A methionine on a helix near the target's C terminus is the landmark of this site: a greasy side chain with arginines and a lysine for neighbours. The target is an OB domain-containing protein from a Thermoprotei archaeon, possibly just one domain of it, and the binder is a 94-residue minibinder. Every structure and outcome here is a model's prediction, plausible but untested by experiment.

Target: MEASASEVSVEDVYFRMLPSEIESVEVVERGALVEFRLKWRGVTFKVRRVRVAGSVASVEERGRMVEVLLSGETGNVRVRAWDEDAERLAKLKPGDRVEVLGTLRVYRGEMYVALALLRSITAEGLKRYREMAERDRRMILKYRLSRRVASA

Starting binder: MSEEEKRREELYKVFMRALEEDPELKKTFEDYIKSKDPEAALKAFLFDLLGNFDEDEDDGPYIRLPSGERVKVEDPEEAYQVIKLLFKSFKKEQ

Here is the predicted structure of the unmutated complex.
Amino acid sequence: MEASASEVSVEDVYFRMLPSEIESVEVVERGALVEFRLKWRGVTFKVRRVRVAGSVASVEERGRMVEVLLSGETGNVRVRAWDEDAERLAKLKPGDRVEVLGTLRVYRGEMYVALALLRSITAEGLKRYREMAERDRRMILKYRLSRRVASA
Amino acid sequence: MSEEEKRREELYKVFMRALEEDPELKKTFEDYIKSKDPEAALKAFLFDLLGNFDEDEDDGPYIRLPSGERVKVEDPEEAYQVIKLLFKSFKKEQ
């Protein structure tokens, strides 16, 4: 779908994504601002806030920062938190199943999610996560549930 | 008094019933209202609450209750405003 498709902005919604999709999101620099774009079935979503789920693969402390690696069905995503927020990540153990809400960031070429909210997710919820993510996108497109990039 | 107020009140009752009938959903909501950024989390809850649509039928979105009952949401923005009322209600019980 070329020229007729417009970008759909979901930047103010925690947009459900898979770890592999976050790994491959397009990063576009616009001066001091960074934009993240996901192409899905001929539609380009402009994203900034995400929700992503996986099993904890590792927990690493780096001074005042903690980094958790979440493993999805395919791919991995880094989740980072600092200072008091880092304590929430530091309590996690390999094998824990979690959902993270946060903001996409890039630092020195590394994509990561800056933690806003952490919650447990059941094995069943994790198993259906792709299905739920794709449903969200269909609902957004069909019912205009997101803010639209200004068309004028 | 107004039709809009009646619709919002009905939607509030539906959301409350959904929370009461689904302990996992209620736990999710409680986690979200305790976050450091509850407004952003409440937007995520909207997607958790608005569930299914039938791709073969061109209507919805709906709230699906654990009973199987479906309630059409005419305006997703209005549903979000009702969720904010739920947040205030649960916060007061704290």
């Amino acid at each position: 779908m070329e020229a007729s498709a417009s970008e759909v902005s979901v930047e103010d919604v925690y947009f459900r994504m898979l770890p592999s999709e976050i790994e491959s999101v397009e990063v576009v620099e616009r001066g001091a601002l960074v934009e993240f774009r996901l192409k899905w079935r001929g539609v380009t979503f402009k994203v900034r806030r995400v929700r992503v789920a996986g099993s904890v693969a590792s927990v690493e402390e780096r001074g005042r920062m903690v980094e958790v690696l979440l493993s999805g069905e395919t791919g991995n995503v880094r989740v980072r938190a600092w200072d008091e927020d880092a304590e929430r990540l530091a309590k996690l153990k390999p094998g824990d199943r979690v959902e993270v809400l946060g903001t996409l960031r890039v630092y020195r070429g590394e994509m990561y999610v800056a933690l806003a909210l952490l919650r447990s997710i059941t094995a069943e919820g994790l198993k259906r996560y792709r299905e739920m993510a794709e449903r969200d996108r269909r609902m957004i497109l069909k019912y205009r549930l997101s803010r639209r990039v200004a068309s004028a | 008094m107004s039709e809009e107020e009646k619709r919002r009140e009905e939607l509030y009752k539906v959301f409350m019933r959904a929370l009461e009938e689904d302990p996992e959903l209620k736990k999710t909501f409680e986690d979200y209202i305790k976050s450091k950024d509850p407004e952003a989390a409440l937007k995520a809850f909207l997607f958790d609450l608005l569930g299914n649509f039938d791709e073969d039928e061109d209507d919805g979105p709906y709230i699906r209750l654990p009973s199987g009952e479906r309630v059409k949401v005419e305006d997703p923005e209005e549903a979000y405003q009702v969720i904010k009322l739920l947040f205030k209600s649960f916060k007061k019980e704290q």

That methionine is Met139. The binder meets its helix mainly through a long loop, while the binder's second and third helices reach the target's strands and N-terminal loop. Substitutions are always in the binder, and each mutant is built on and compared with the incumbent, the best design so far.

Gly51Leu replaces a loop glycine that only grazes the target's Arg135 and Met139. With it, the complex is predicted to form less readily. The leucine does reach the target's Met132, but the loop probably pays for that by giving up glycine's backbone freedom.

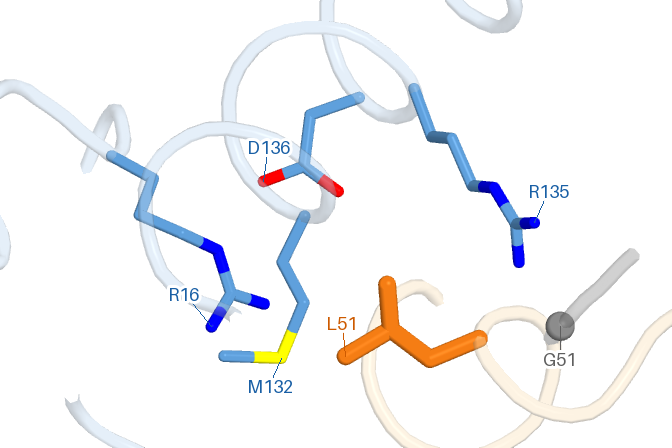
Gly51Leu near the target's Arg16, Met132, Arg135 and Asp136, with the old residue gray, the new one orange and the target's residues blue. The close-ups each come from a single predicted structure, whose polar contacts are dashed; some don't hold up in repeat predictions, and the text doesn't count them.

Next come Phe47Leu, Asn52Gly and Phe53Glu together. Phe47, on the third helix, lies against the target's Val13, Asp136 and Ile140, while the two loop residues merely brush its Arg135. Predicted binding rises sharply, and this mutant becomes the incumbent. Leu47 keeps the Ile140 contact, Gly52 makes backbone hydrogen bonds to the target's Lys142 and Tyr143, and Glu53 rests on Met139 while forming a salt bridge with Arg135. A pliable, more acidic loop plausibly suits this basic helix, though no single substitution can claim the credit.

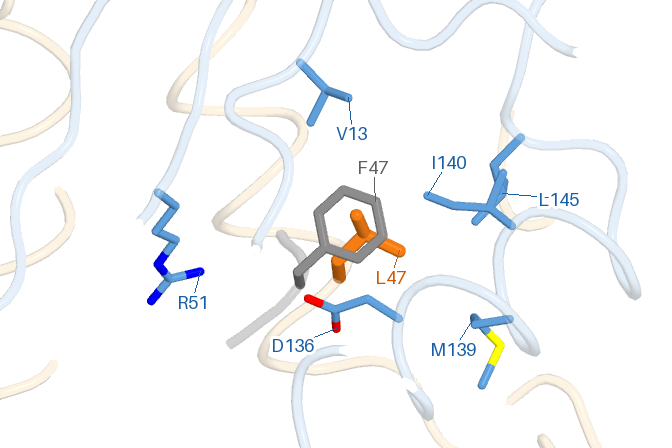
Phe47Leu among the target's Val13, Arg51, Asp136, Met139, Ile140 and Leu145.

Asp31Pro, Tyr32Asn and Asp37Pro alter the side facing the target's strands. Asp31 touches the target's Leu117, Tyr32 covers Leu101 and Leu117 and hydrogen-bonds to Arg51 and Arg119, and Asp37 pairs with Arg49 beside Tyr14. The mutant shows a large loss of predicted affinity. The model cannot place it on the target with confidence, so there are no new contacts to read. A proline within the second helix, a lost aromatic ring and a lost salt bridge could each contribute.

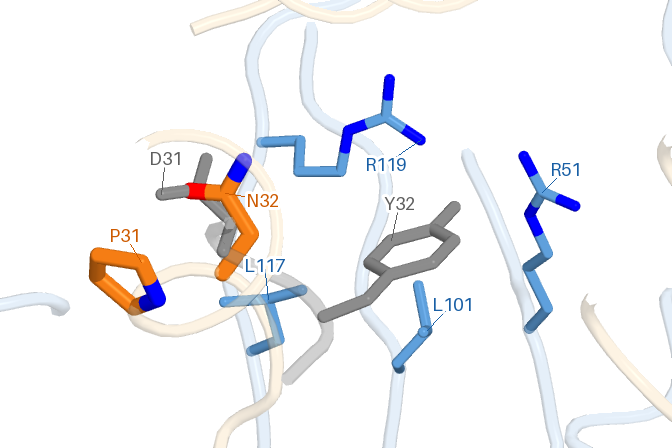
Tyr32Asn and Asp31Pro, laid onto the earlier design's pose, by the target's Arg51, Leu101, Leu117 and Arg119.

Lys43Arg swaps a third-helix lysine that pairs with the target's Asp12, touches Val13 and hydrogen-bonds to the Leu145 backbone. Computed affinity is higher than the incumbent's, so Arg43 is carried forward. It keeps the salt bridge and lies against both Asp12 and Val13, although the Leu145 bond goes. The binder's Leu47 also picks up the target's Asp136. The broad, flat guanidinium group probably fits this spot better than lysine's amine.

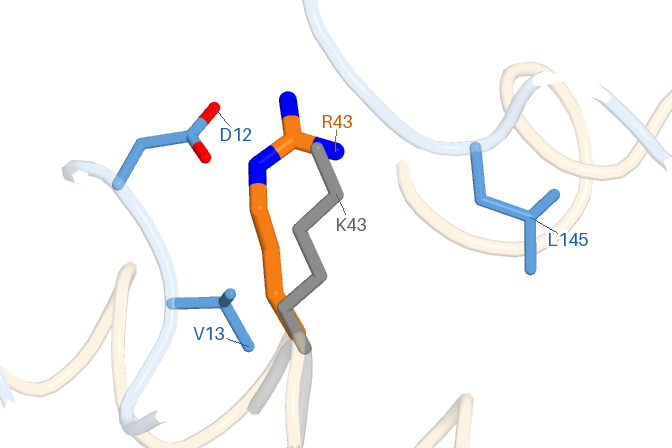
Lys43Arg with the target's Asp12, Val13 and Leu145.

Ala40Leu enlarges a third-helix residue nestled among the target's Val13, Tyr14 and Arg49. On this prediction, binding would be weaker. Leucine trades Val13 for Asp12, and the binder's Thr28, Asp31 and Asp37 lose their packing on Arg119, Leu117 and Tyr14, respectively. The extra bulk seems to prop the surfaces apart.

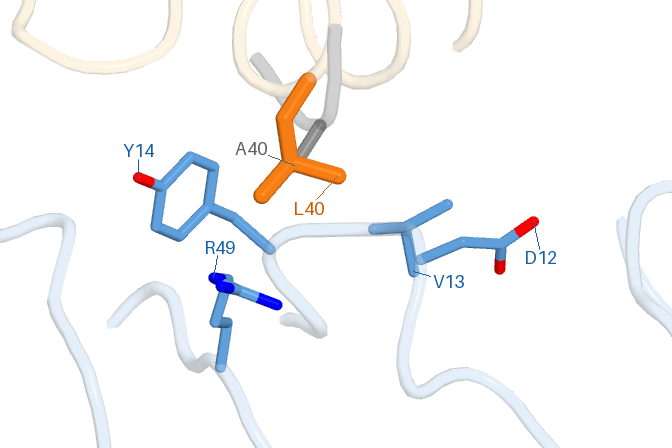
Ala40Leu beside the target's Asp12, Val13, Tyr14 and Arg49.

Asp58Glu lengthens a loop residue that has no lasting contact with the target. The mutant is expected to bind about the same, and the incumbent stays. Glutamate finds no partner either and keeps the charge, so the interface presumably notices little.

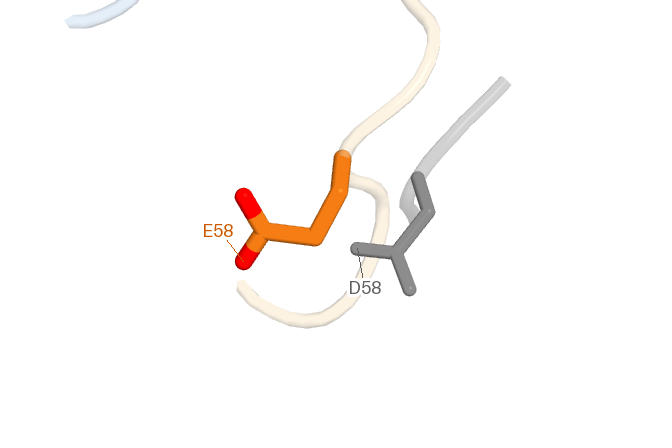
Asp58Glu, with no target residue close enough to be drawn.

Now take Arg43Pro, Leu50Val and Arg64Leu. Arg43 holds the target's Asp12 and Val13, Leu50 sits on Met139 with a backbone hydrogen bond to Arg135, and Arg64, on a binder strand, lies near that same positive Arg135. The complex is predicted to form far less readily. Val50 preserves leucine's contacts and Leu64 removes the like-charge pairing, but Pro43 retains only Val13. Suspicion falls on the proline, which forfeits the salt bridge and may distort its helix, although it is not tested alone.

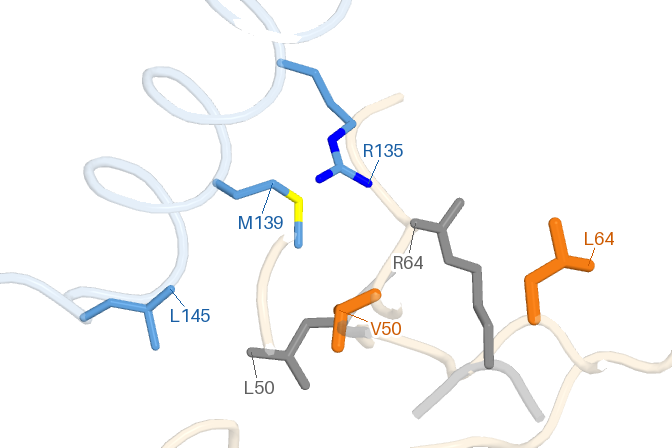
Leu50Val and Arg64Leu near the target's Arg135, Met139 and Leu145.

Glu55Arg, Glu57Met and Pro61Asn all fall in the long loop. Glu55 skims the target's Lys142, Glu57 makes a backbone hydrogen bond to it, and Pro61 leans on Tyr143. Modelled binding drops steeply. The binder shifts position, Arg55 and Met57 find no stable partners, Asn61 hardly reaches Met139, and Gly52 loses its bond to Lys142. Making the loop more positive beside a basic helix is a likely cause, as is losing proline's rigidity.

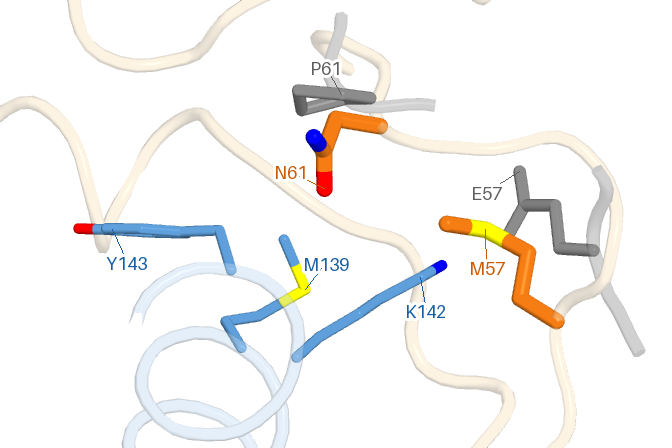
Glu57Met and Pro61Asn by the target's Met139, Lys142 and Tyr143.

Thr28Glu, Ala44Met and Pro61Trp are spread across the interface. Thr28 hydrogen-bonds to the target's Arg119, Ala44 lightly touches Val13, Tyr14 and Arg51, and Pro61 rests on Tyr143. The result is a loss of predicted affinity. Yet Glu28 forms a salt bridge with Arg119, Met44 reaches Arg51 and Leu101, and Trp61 spreads over Met139, Lys142 and Tyr143. Meanwhile the binder's Asp31 leaves Leu117, Tyr32 leaves Leu101 and Gly52 loses its bond to Tyr143, so the larger side chains may be displacing better contacts.

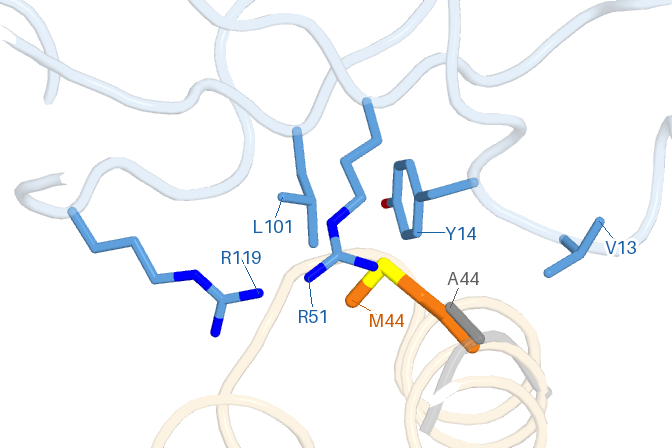
Ala44Met among the target's Val13, Tyr14, Arg51, Leu101 and Arg119.

Glu53Ile removes the glutamate that lies on the target's Met139 and pairs with Arg135. Computed affinity comes out lower than the incumbent's. Isoleucine touches Arg135, Arg138, Met139 and Lys142, but the salt bridge is gone, as is a backbone hydrogen bond between the binder's Asp54 and Lys142. Among so many positive side chains, charge appears to matter more than added packing.

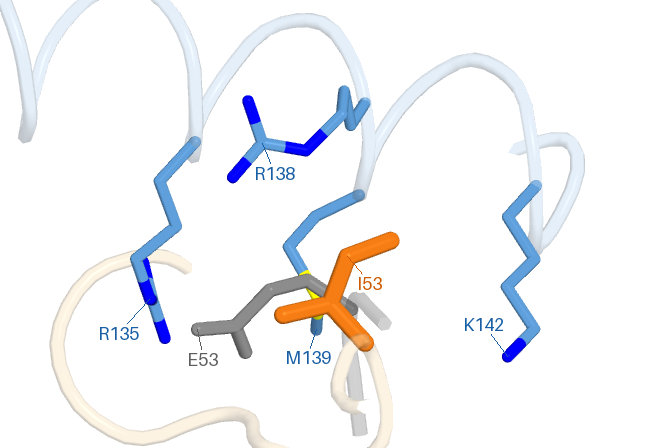
Glu53Ile against the target's Arg135, Arg138, Met139 and Lys142.

Ala44Val modestly enlarges the third-helix alanine that brushes the target's Val13, Tyr14 and Arg51. On this prediction, binding would be essentially no different, and alanine stays. Valine packs against Tyr14 and Arg51, so there is apparently room for it, though its poorer fit to helical structure may cancel any benefit.

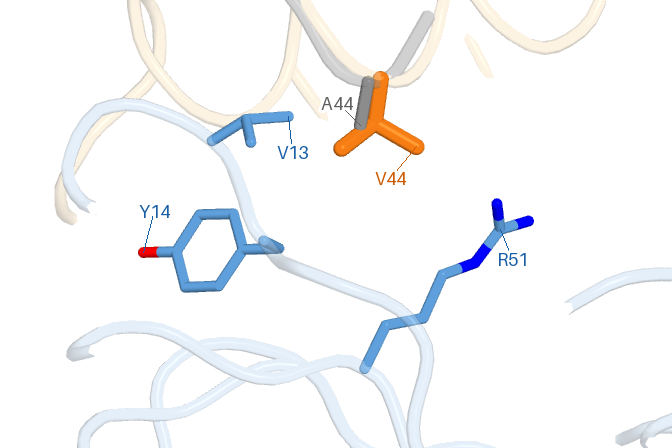
Ala44Val next to the target's Val13, Tyr14 and Arg51.

Ala40Pro, Pro61Val and Pro76Glu add one proline and remove two. Ala40 sits among the target's Val13, Tyr14 and Arg49, Pro61 on Tyr143, and Pro76, in the fourth helix, on Leu145. The mutant is expected to bind the target worse. Pro40 and Val61 keep the old partners, and Glu76 exchanges Leu145 for a salt bridge with Arg144. However, the binder's Thr28, Asp31 and Asp37 lose the same packing as with Ala40Leu, which suggests, without proving, that position 40 helps seat this side of the binder.

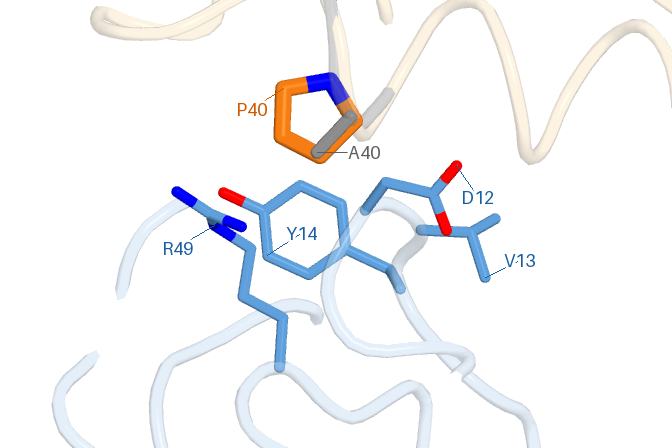
Ala40Pro with the target's Asp12, Val13, Tyr14 and Arg49.

Consider Thr28Ala, Gly52Val and Pro61Leu. Thr28 hydrogen-bonds to the target's Arg119, Gly52 makes backbone bonds to Lys142 and Tyr143, and Pro61 contacts Tyr143. This complex is predicted to form much less readily. Ala28 scarcely reaches Arg119, and although Val52 and Leu61 both pack on Met139, position 52 loses its hydrogen bonds and Glu53 its salt bridge to Arg135. A branched residue at 52 may be unable to adopt the shape that glycine gives the loop.

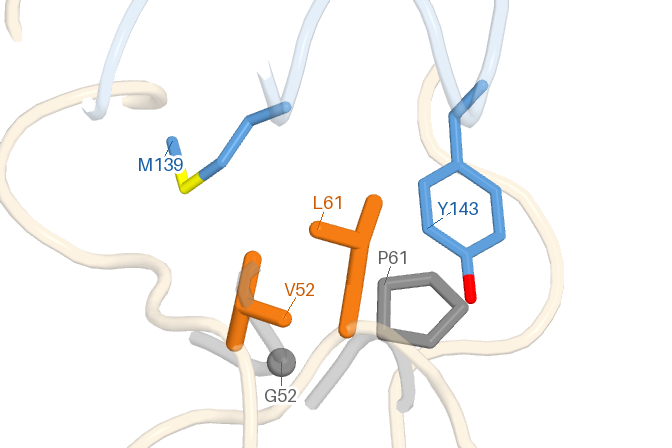
Gly52Val and Pro61Leu beside the target's Met139 and Tyr143.

Asp31Val, Lys36His and Gly60Val arrive together. Asp31 touches the target's Leu117 and pairs with Arg119, Lys36 pairs with Asp85, and Gly60 grazes Tyr143. Modelled binding falls a long way. Val31 keeps only Leu117, His36 just skims Asp85, Leu115 and Ala116, and Val60 adds no real contact. The binder's Thr28 also lets go of Arg119. The missing salt bridges are the likeliest explanation, though the three effects cannot be separated.

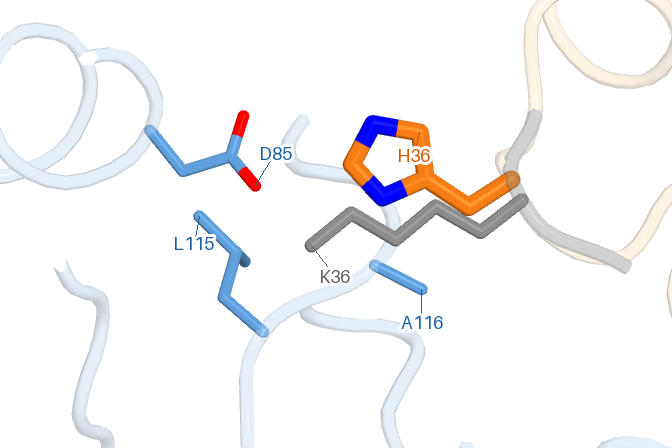
Lys36His near the target's Asp85, Leu115 and Ala116.

Leu47Phe, Gly52Asp and Glu53Tyr revisit positions changed earlier. Leu47 lies on the target's Asp136, Met139 and Ile140, Gly52 bonds to Lys142 and Tyr143, and Glu53 pairs with Arg135. The mutant suffers a large loss of predicted affinity. Phe47 keeps leucine's contacts and adds Leu145. Asp52 takes over the Arg135 salt bridge but sits near the target's negative Glu131, while Tyr53 covers Met139, Lys142 and Tyr143. The backbone bonds from binder positions 52 and 54 disappear, pointing to the loop more than to the phenylalanine.

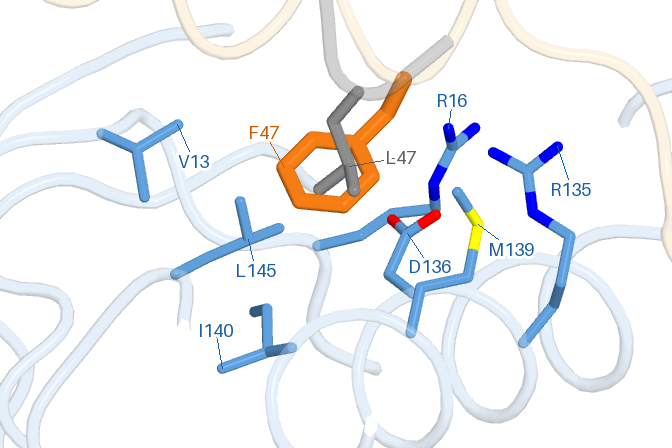
Leu47Phe among the target's Val13, Arg135, Asp136, Met139, Ile140 and Leu145.

The best design overall carries Lys43Arg, Phe47Leu, Asn52Gly and Phe53Glu. It is predicted to bind far better than the starting binder, and its interface is modelled with confidence.

Final binder: MSEEEKRREELYKVFMRALEEDPELKKTFEDYIKSKDPEAALRAFLLDLLGGEDEDEDDGPYIRLPSGERVKVEDPEEAYQVIKLLFKSFKKEQ

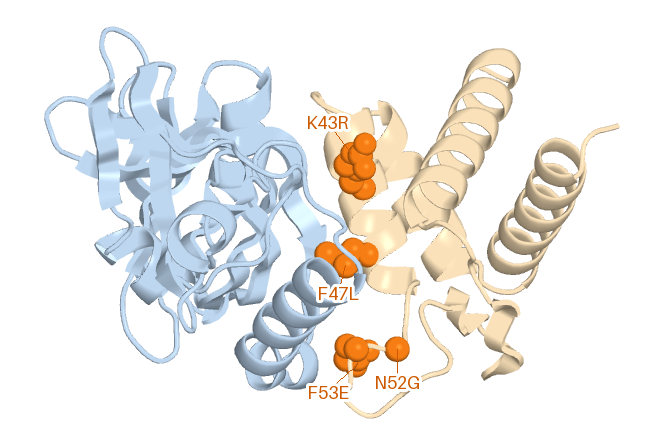
The final complex, with the target pale blue, the binder pale orange and the side chains that differ from the start as orange spheres.

Along the target's basic helix, the predictions favor a pliable, acidic binder loop: glycine at 51 and 52, glutamate at 53 for Arg135, and backbone hydrogen bonds to Lys142 and Tyr143. The best design covers the hydrophobic patch around Met139, Ile140 and Tyr143 with Leu47, Leu50 and Pro61. At the target's N-terminal loop, the predictions prefer arginine at binder position 43 for Asp12 and alanine at 40, with alanine or valine acceptable at 44.

On the strand side, the evidence comes only from combined substitutions. It supports keeping the binder's Tyr32 over Leu101 and Leu117, Thr28 and Asp31 for Arg119, Lys36 for Asp85 and Asp37 for Arg49. The predictions argue against bulk at 40 or 51 and, less directly, against new prolines in the contacting helices or added positive charge in the long loop. Above all, they disfavor trading a salt bridge or backbone hydrogen bond for more hydrophobic contact.